# Designing a minibinder for a DUF2190 domain-containing protein

A surface of strands and loops poses a mixed chemical problem: a binder must cover nonpolar side chains while accommodating the charges and backbone groups among them. Here that surface belongs to a bacterial DUF2190 domain-containing protein, and the binder is a helical miniprotein of 66 residues. All structures and binding effects are computed, and none is measured.

Target sequence: MSVSNHILTTTYTAAGTIDQYRIVKFGSSDNTVIEAIAATDRLVGVAYIPGVSGTQKVSGDRLEVVLSGVAELKAGGTITRGDLVTSDANGQAVVAAPGAGVNNQAIGKALVSALSGDVFPVLLAPQQIQGAA

Starting binder: SLTVEQALEQQHAKLQVIQAEEQRLQAEGGGEDDLAQRRMLLRKRQAVNQEFMREFNAAEAREAAS

Each variant is made from the running best, initially the starting binder, and compared with it. Replacements are always in the binder.

1. Problem: The starting binder has no reliable modelled placement, so its Asp34 and Arg43 have no assignable partners. With p.Asp34Thr and p.Arg43Asp, is it predicted to become less sticky? Solution: No, far stickier in the model, and this variant becomes the running best. Thr34 grazes target Asp30, while Asp43 forms a salt bridge with target Arg42. Both replacements plausibly relieve repulsion between like charges, though their contributions cannot be separated.

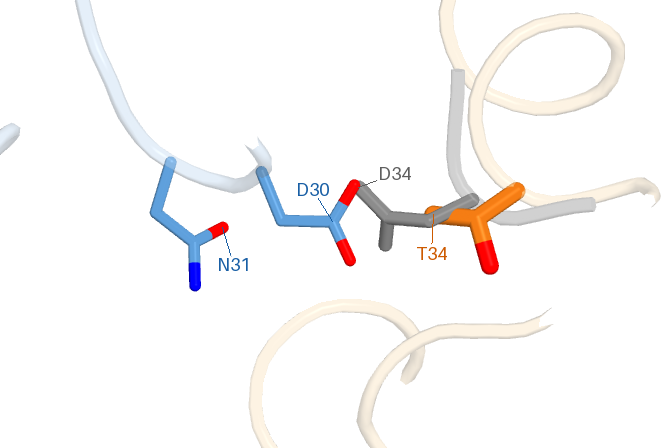
The p.Asp34Thr replacement beside target Asp30 and Asn31, with the old side chain gray, the new one orange and target residues blue. In every panel, a dashed line is a polar contact in that particular model; the text goes by what most predictions agree on, which may be fewer bonds.

2. Problem: Gln19, in the binder's first helix, rests against target Leu8 and hydrogen-bonds to the backbone of target Thr9. Does p.Gln19Tyr weaken predicted binding? Solution: Yes, greatly. Tyr19 contacts target Thr10 and Leu67, and both it and binder Gln23 hydrogen-bond to that threonine. These gains apparently cannot replace glutamine's fit against the strand backbone.

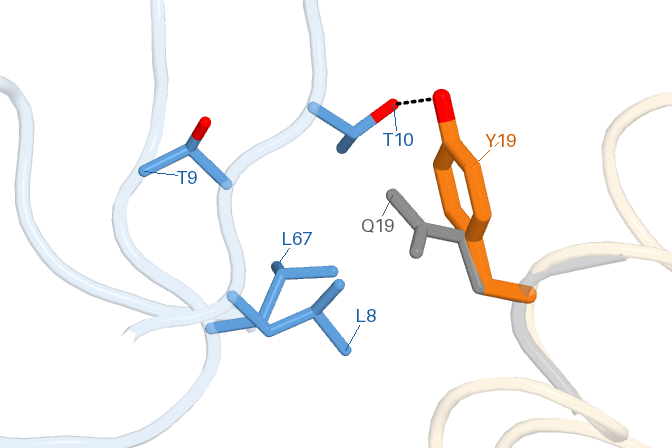
The p.Gln19Tyr replacement with target Leu8, Thr9, Thr10 and Leu67.

3. Problem: Arg39, in the binder's second helix, lies against target Arg42, another positive residue. Is the p.Arg39Tyr variant expected to bind more tightly than the running best? Solution: Yes, and it is carried forward. Tyr39 meets target Phe26 and Arg42, with a backbone hydrogen bond to the latter. Binder Arg38 and Leu42 gain contacts with target Asn31 and Val44, respectively. Exchanging a repelling charge for an uncharged packing surface probably helps.

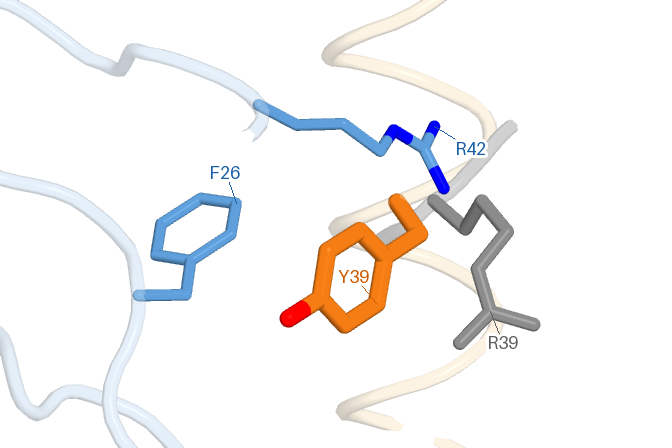
The p.Arg39Tyr replacement with target Phe26 and Arg42.

4. Problem: Binder Asn57, late in the second helix, hydrogen-bonds to target Lys109. With p.Asn57His, does the modelled binder become less sticky? Solution: Yes, much less. No dependable placement remains, so new contacts cannot be read. The bulkier ring may be unable to reproduce the amide's hydrogen-bond geometry.

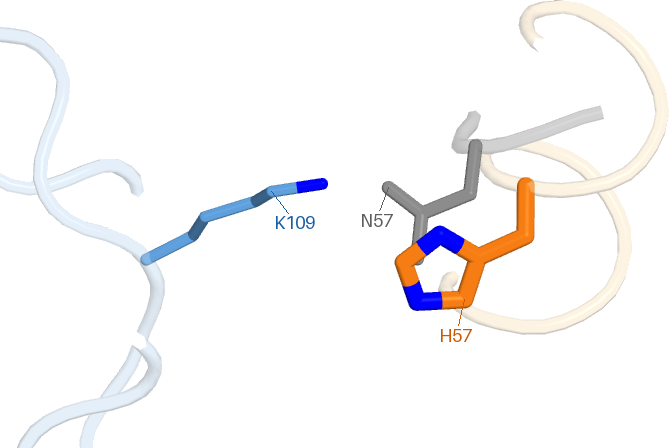
The p.Asn57His replacement with target Lys109.

5. Problem: Binder Gln46, midway along the second helix, hydrogen-bonds to target Gln105 and touches target Gln127. Does p.Gln46Met weaken computed binding? Solution: No, it is about unchanged, and the running best stays. Met46 lies against target Arg42 and Gln127, so packing may offset the lost hydrogen bond.

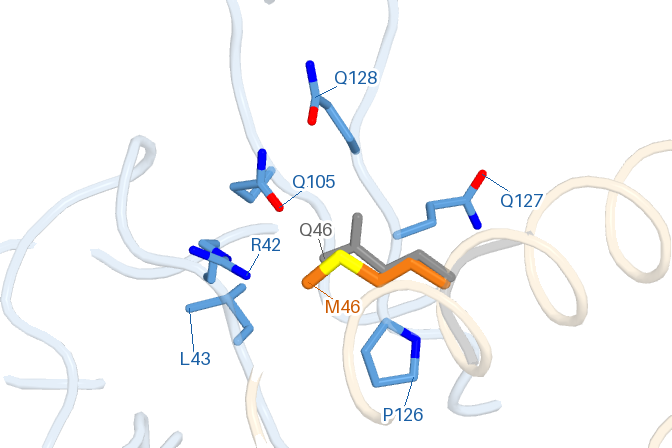
The p.Gln46Met replacement with target residues including Arg42, Gln105 and Gln127.

6. Problem: Binder Glu5, early in the first helix, touches target Met1 and hydrogen-bonds to target His6. Binder Asn49, in the second, covers target Ala125 and Pro126 and hydrogen-bonds to the proline's backbone. Do p.Glu5Asn and p.Asn49Glu give tighter predicted binding? Solution: No, far weaker. Asn5 finds no steady partner, while Glu49 keeps the packing without the hydrogen bond. Binder Arg45 gains contacts, but binder Glu9, Glu22 and Arg38 lose some. Glutamate cannot donate a hydrogen bond to a backbone carbonyl, which may contribute, although neither replacement is isolated.

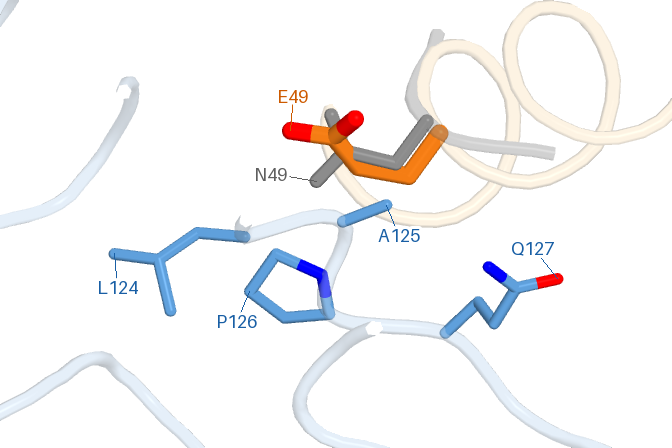
The p.Asn49Glu replacement with target Leu124, Ala125, Pro126 and Gln127.

7. Problem: On the first helix, binder Leu8 nestles against target Met1, Val3 and His6, while binder Glu22 touches and hydrogen-bonds to target Tyr12. With p.Leu8Ile and p.Glu22Tyr, is the binder expected to be less sticky? Solution: Yes, far less, and its placement becomes uncertain. Branching nearer the backbone at position 8, a bulky ring at 22, or both could spoil the fit.

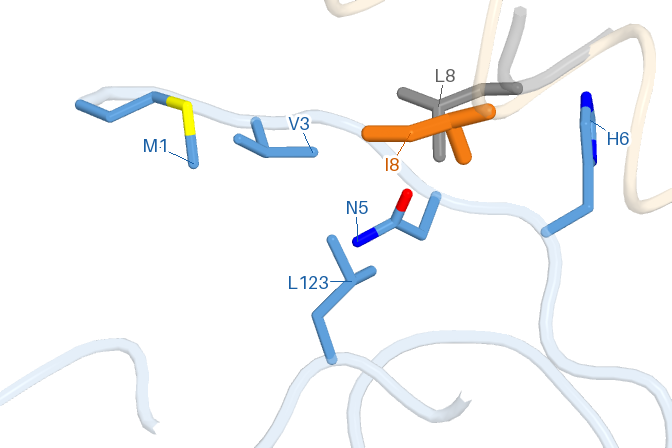
The p.Leu8Ile replacement with target Met1, Val3, Asn5, His6 and Leu123.

8. Problem: Binder Glu5 meets target Met1 and His6, and binder Phe56, in the second helix, leans on target Leu123. Do p.Glu5Gly and p.Phe56Tyr weaken modelled binding? Solution: Yes, greatly. Tyr56 keeps its partner, but Gly5 has no lasting contact. Binder Leu8 and Glu9 lose target His6, and the leucine also loses target Val3. Glycine may loosen the helix, or the added hydroxyl may suit its surroundings poorly; the contacts do not settle the cause.

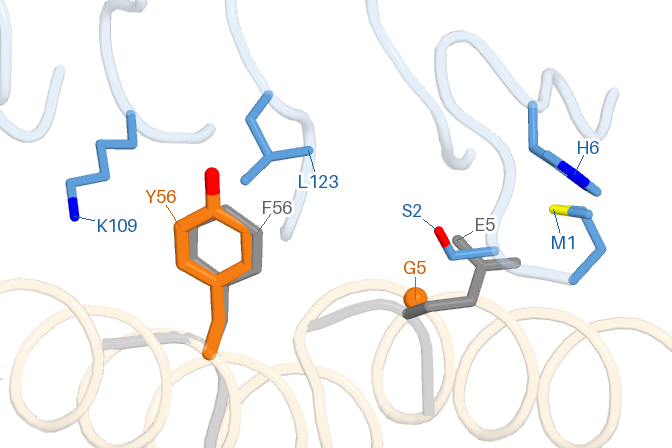
The p.Phe56Tyr and p.Glu5Gly replacements with target Met1, Ser2, His6, Lys109 and Leu123.

9. Problem: Binder Tyr39 contacts target Phe26 and Arg42, and binder Glu60, farther along the same helix, forms a salt bridge with target Lys109. Do p.Tyr39Asn and p.Glu60Trp tighten predicted binding? Solution: No, it is weaker. Asn39 keeps the packing and backbone hydrogen bond with target Arg42 but loses the phenylalanine, and Trp60 only brushes target Arg81. The lost salt bridge and the smaller nonpolar surface at 39 are both plausible causes.

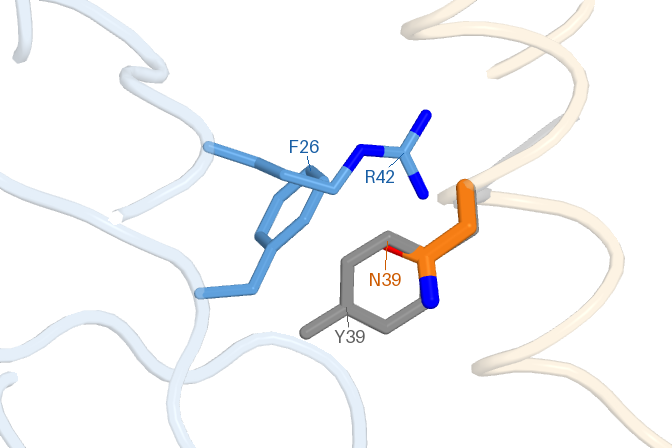
The p.Tyr39Asn replacement with target Phe26 and Arg42.

10. Problem: Binder Glu5 again meets target Met1 and His6, and binder Tyr39 meets target Phe26 and Arg42. With p.Glu5Val and p.Tyr39Ile, does the modelled binder become less sticky? Solution: No, about equally sticky, and the running best stays. Val5 has no steady partner, binder Leu8 and Glu9 lose target His6, and Ile39 touches only target Arg42. Unless opposing effects cancel, this suggests that Glu5's contacts are dispensable and that position 39 needs no aromatic ring.

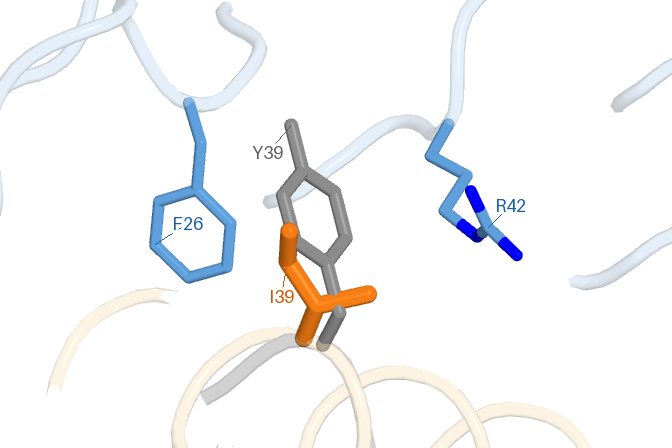
The p.Tyr39Ile replacement with target Phe26 and Arg42.

11. Problem: Binder Gln46 and Asn57 hydrogen-bond to target Gln105 and Lys109, respectively. Do p.Gln46Thr and p.Asn57Trp weaken computed binding? Solution: Yes, severely, leaving no trustworthy bound arrangement. As with histidine, a ring at 57 may fit badly, but the short, branched threonine could also contribute.

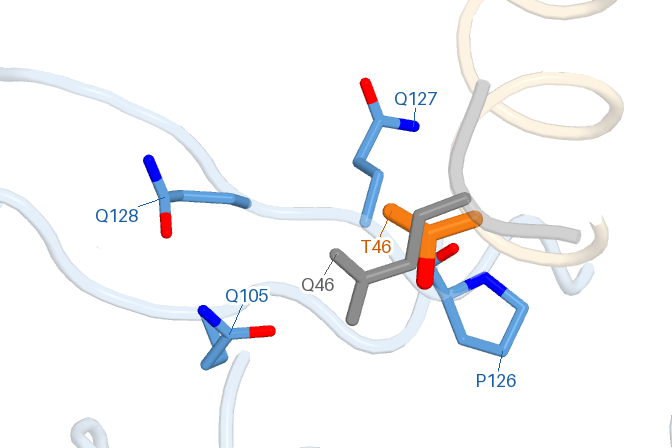
The p.Gln46Thr replacement, laid onto the earlier design's pose, with target Gln105, Pro126, Gln127 and Gln128.

12. Problem: Binder Arg38, in the second helix, touches target Phe26, hydrogen-bonds to target Asn31 and forms a salt bridge with target Asp30. Is the p.Arg38Leu variant predicted to bind more tightly? Solution: No, predicted binding is essentially unchanged, and the running best stays. Leu38 keeps only the phenylalanine contact, while binder Gln19 gains a hydrogen bond to target Thr10 and binder Arg45 reaches target Leu67. The old polar contacts may barely repay the cost of shedding water.

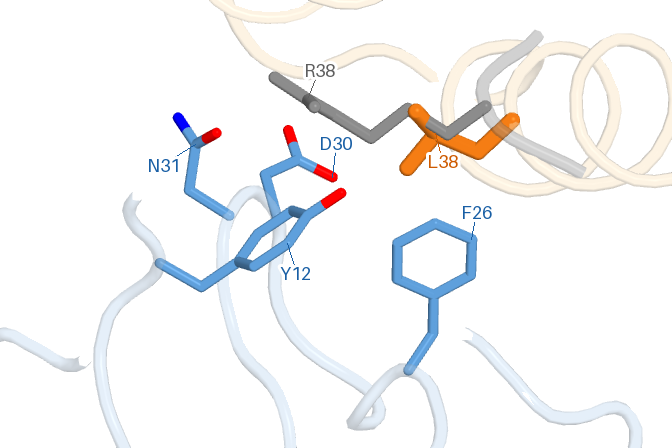
The p.Arg38Leu replacement with target Tyr12, Phe26, Asp30 and Asn31.

13. Problem: Binder Asp43 pairs its charge with target Arg42. With p.Asp43Tyr, is the binder expected to become less sticky? Solution: Yes, less sticky in the model. Tyr43 lies against that arginine and hydrogen-bonds to it, but a neutral side chain seems a poorer partner than a carboxylate.

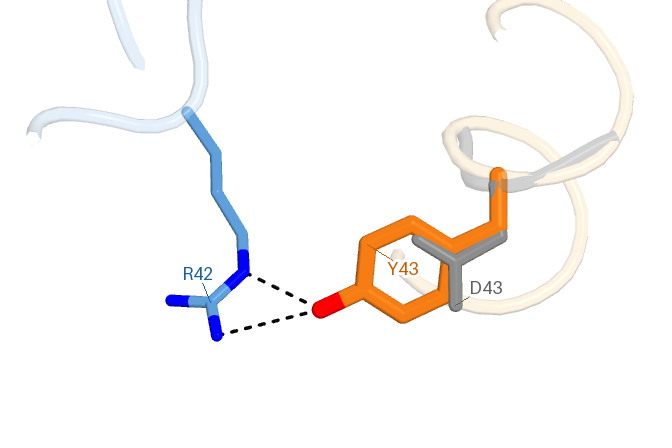
The p.Asp43Tyr replacement with target Arg42.

14. Problem: Binder Arg38 contacts target Phe26, Asp30 and Asn31, and binder Asp43 pairs with target Arg42. Do p.Arg38Ala and p.Asp43Glu weaken predicted binding? Solution: No, they strengthen it, and this variant becomes the running best. Ala38 touches target Phe26, Glu43 keeps the salt bridge, and binder Gln19 adds a hydrogen bond to target Thr10. Longer reach at 43 or less bulk at 38 may improve the fit, but neither is tested alone.

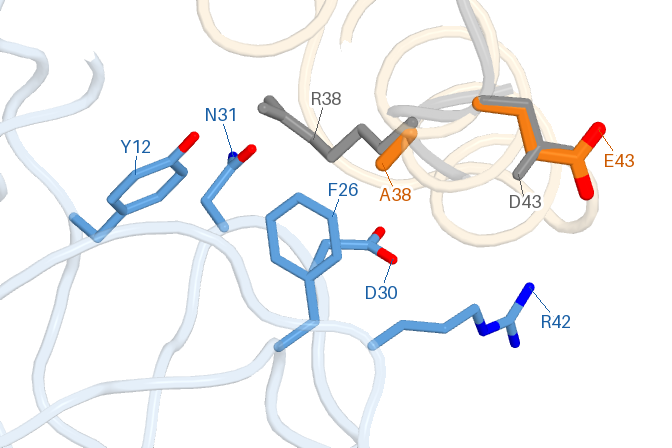
The p.Arg38Ala and p.Asp43Glu replacements with target Tyr12, Phe26, Asp30, Asn31 and Arg42.

15. Problem: On the second helix, binder Leu35 skims the target loop at Gly27, Ser28 and Asp30, while binder Arg45 rests on target Leu67. Do p.Leu35Phe and p.Arg45Lys tighten modelled binding? Solution: No, it is far weaker, with no reliable placement. Phenylalanine might crowd the loop, or lysine might pack less well than arginine despite sharing its charge.

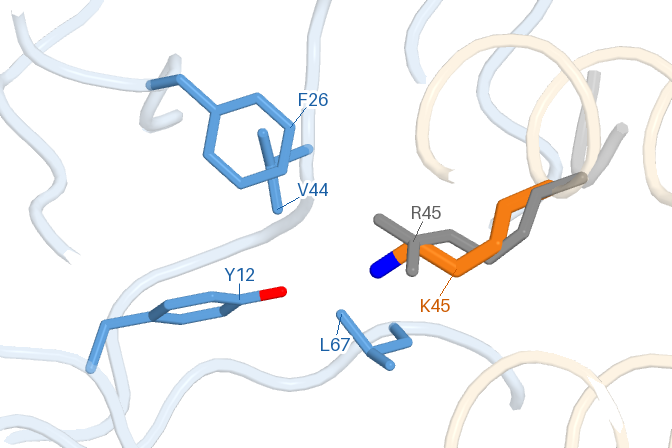
The p.Arg45Lys replacement, laid onto the earlier design's pose, with target Tyr12, Phe26, Val44 and Leu67.

16. Problem: Binder Gln26, in the first helix, touches target Asn31, and binder Asn49 meets target Ala125 and Pro126. With p.Gln26Met and p.Asn49Phe, is the binder predicted to become less sticky? Solution: Yes, much less, and its position is unresolved. Like glutamate, phenylalanine cannot supply Asn49's hydrogen bond to the target backbone, though the methionine may share the blame.

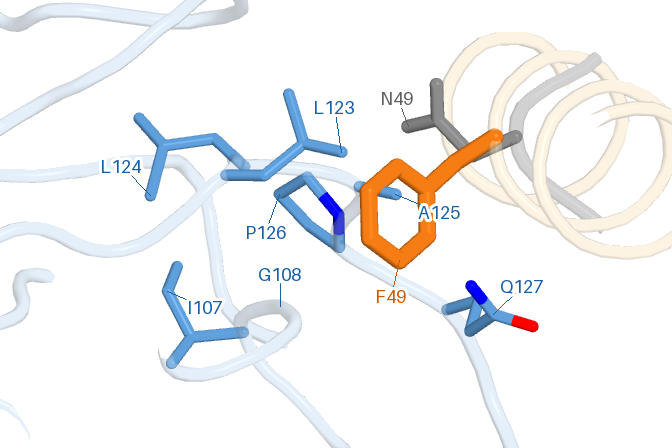
The p.Asn49Phe replacement, laid onto the earlier design's pose, with target residues including Leu123, Ala125 and Pro126.

17. Problem: On the first helix, binder Leu15 lightly touches target Leu8 and Ser68, and binder Glu22 hydrogen-bonds to target Tyr12. Do p.Leu15Lys and p.Glu22Asp weaken computed binding? Solution: Yes, greatly, and no dependable complex emerges. Aspartate may fall short of the tyrosine, or lysine may bring a charge too near the target's leucine.

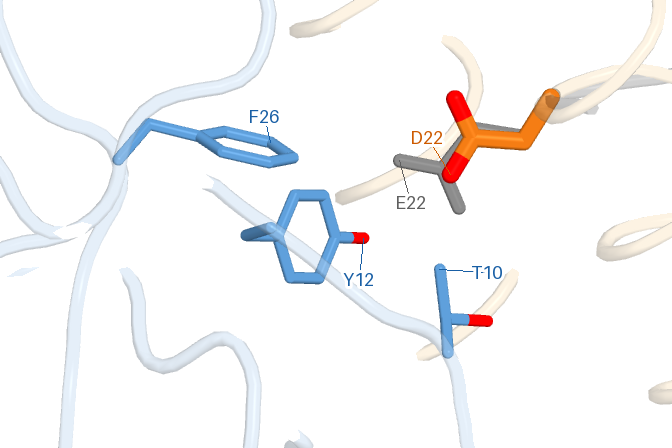
The p.Glu22Asp replacement, laid onto the earlier design's pose, with target Thr10, Tyr12 and Phe26.

The overall best is variant 14, which differs from the start by p.Asp34Thr, p.Arg38Ala, p.Arg39Tyr and p.Arg43Glu. It is predicted to bind far better than the start, with a confidently modelled interface.

Final binder: SLTVEQALEQQHAKLQVIQAEEQRLQAEGGGEDTLAQAYMLLEKRQAVNQEFMREFNAAEAREAAS

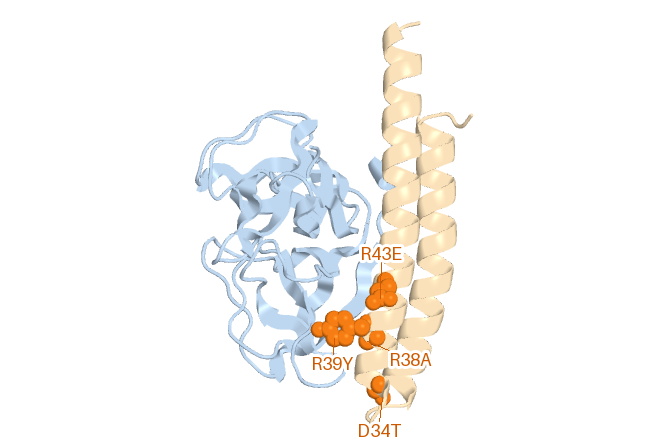
The whole final complex, with the target pale blue, the binder pale orange and side chains that differ from the start as orange spheres.

Around target Arg42, the predictions favor an acidic side chain at binder position 43 and an uncharged packing residue, tyrosine or isoleucine, at 39. Nearby, binder Thr34 meets target Asp30, and binder Ala38 and Leu42 cover target Phe26. A salt bridge from position 38 appears unnecessary, and position 46 accepts glutamine or methionine.

Elsewhere, the favored design sets nonpolar binder Leu8, Phe52 and Phe56 against the target's amino terminus and Leu123 region. Binder amides Gln19 and Asn49 hydrogen-bond to the target backbone, binder Glu22 reaches target Tyr12, and binder Asn57 and Glu60 engage target Lys109.

The predictions argue against positive charge facing target Arg42, tyrosine at binder position 19 or 43, and rings at 57. They also favor leaving binder positions 8, 15, 22, 26, 35, 45, 49, 56 and 60 alone, although that evidence comes only from paired replacements.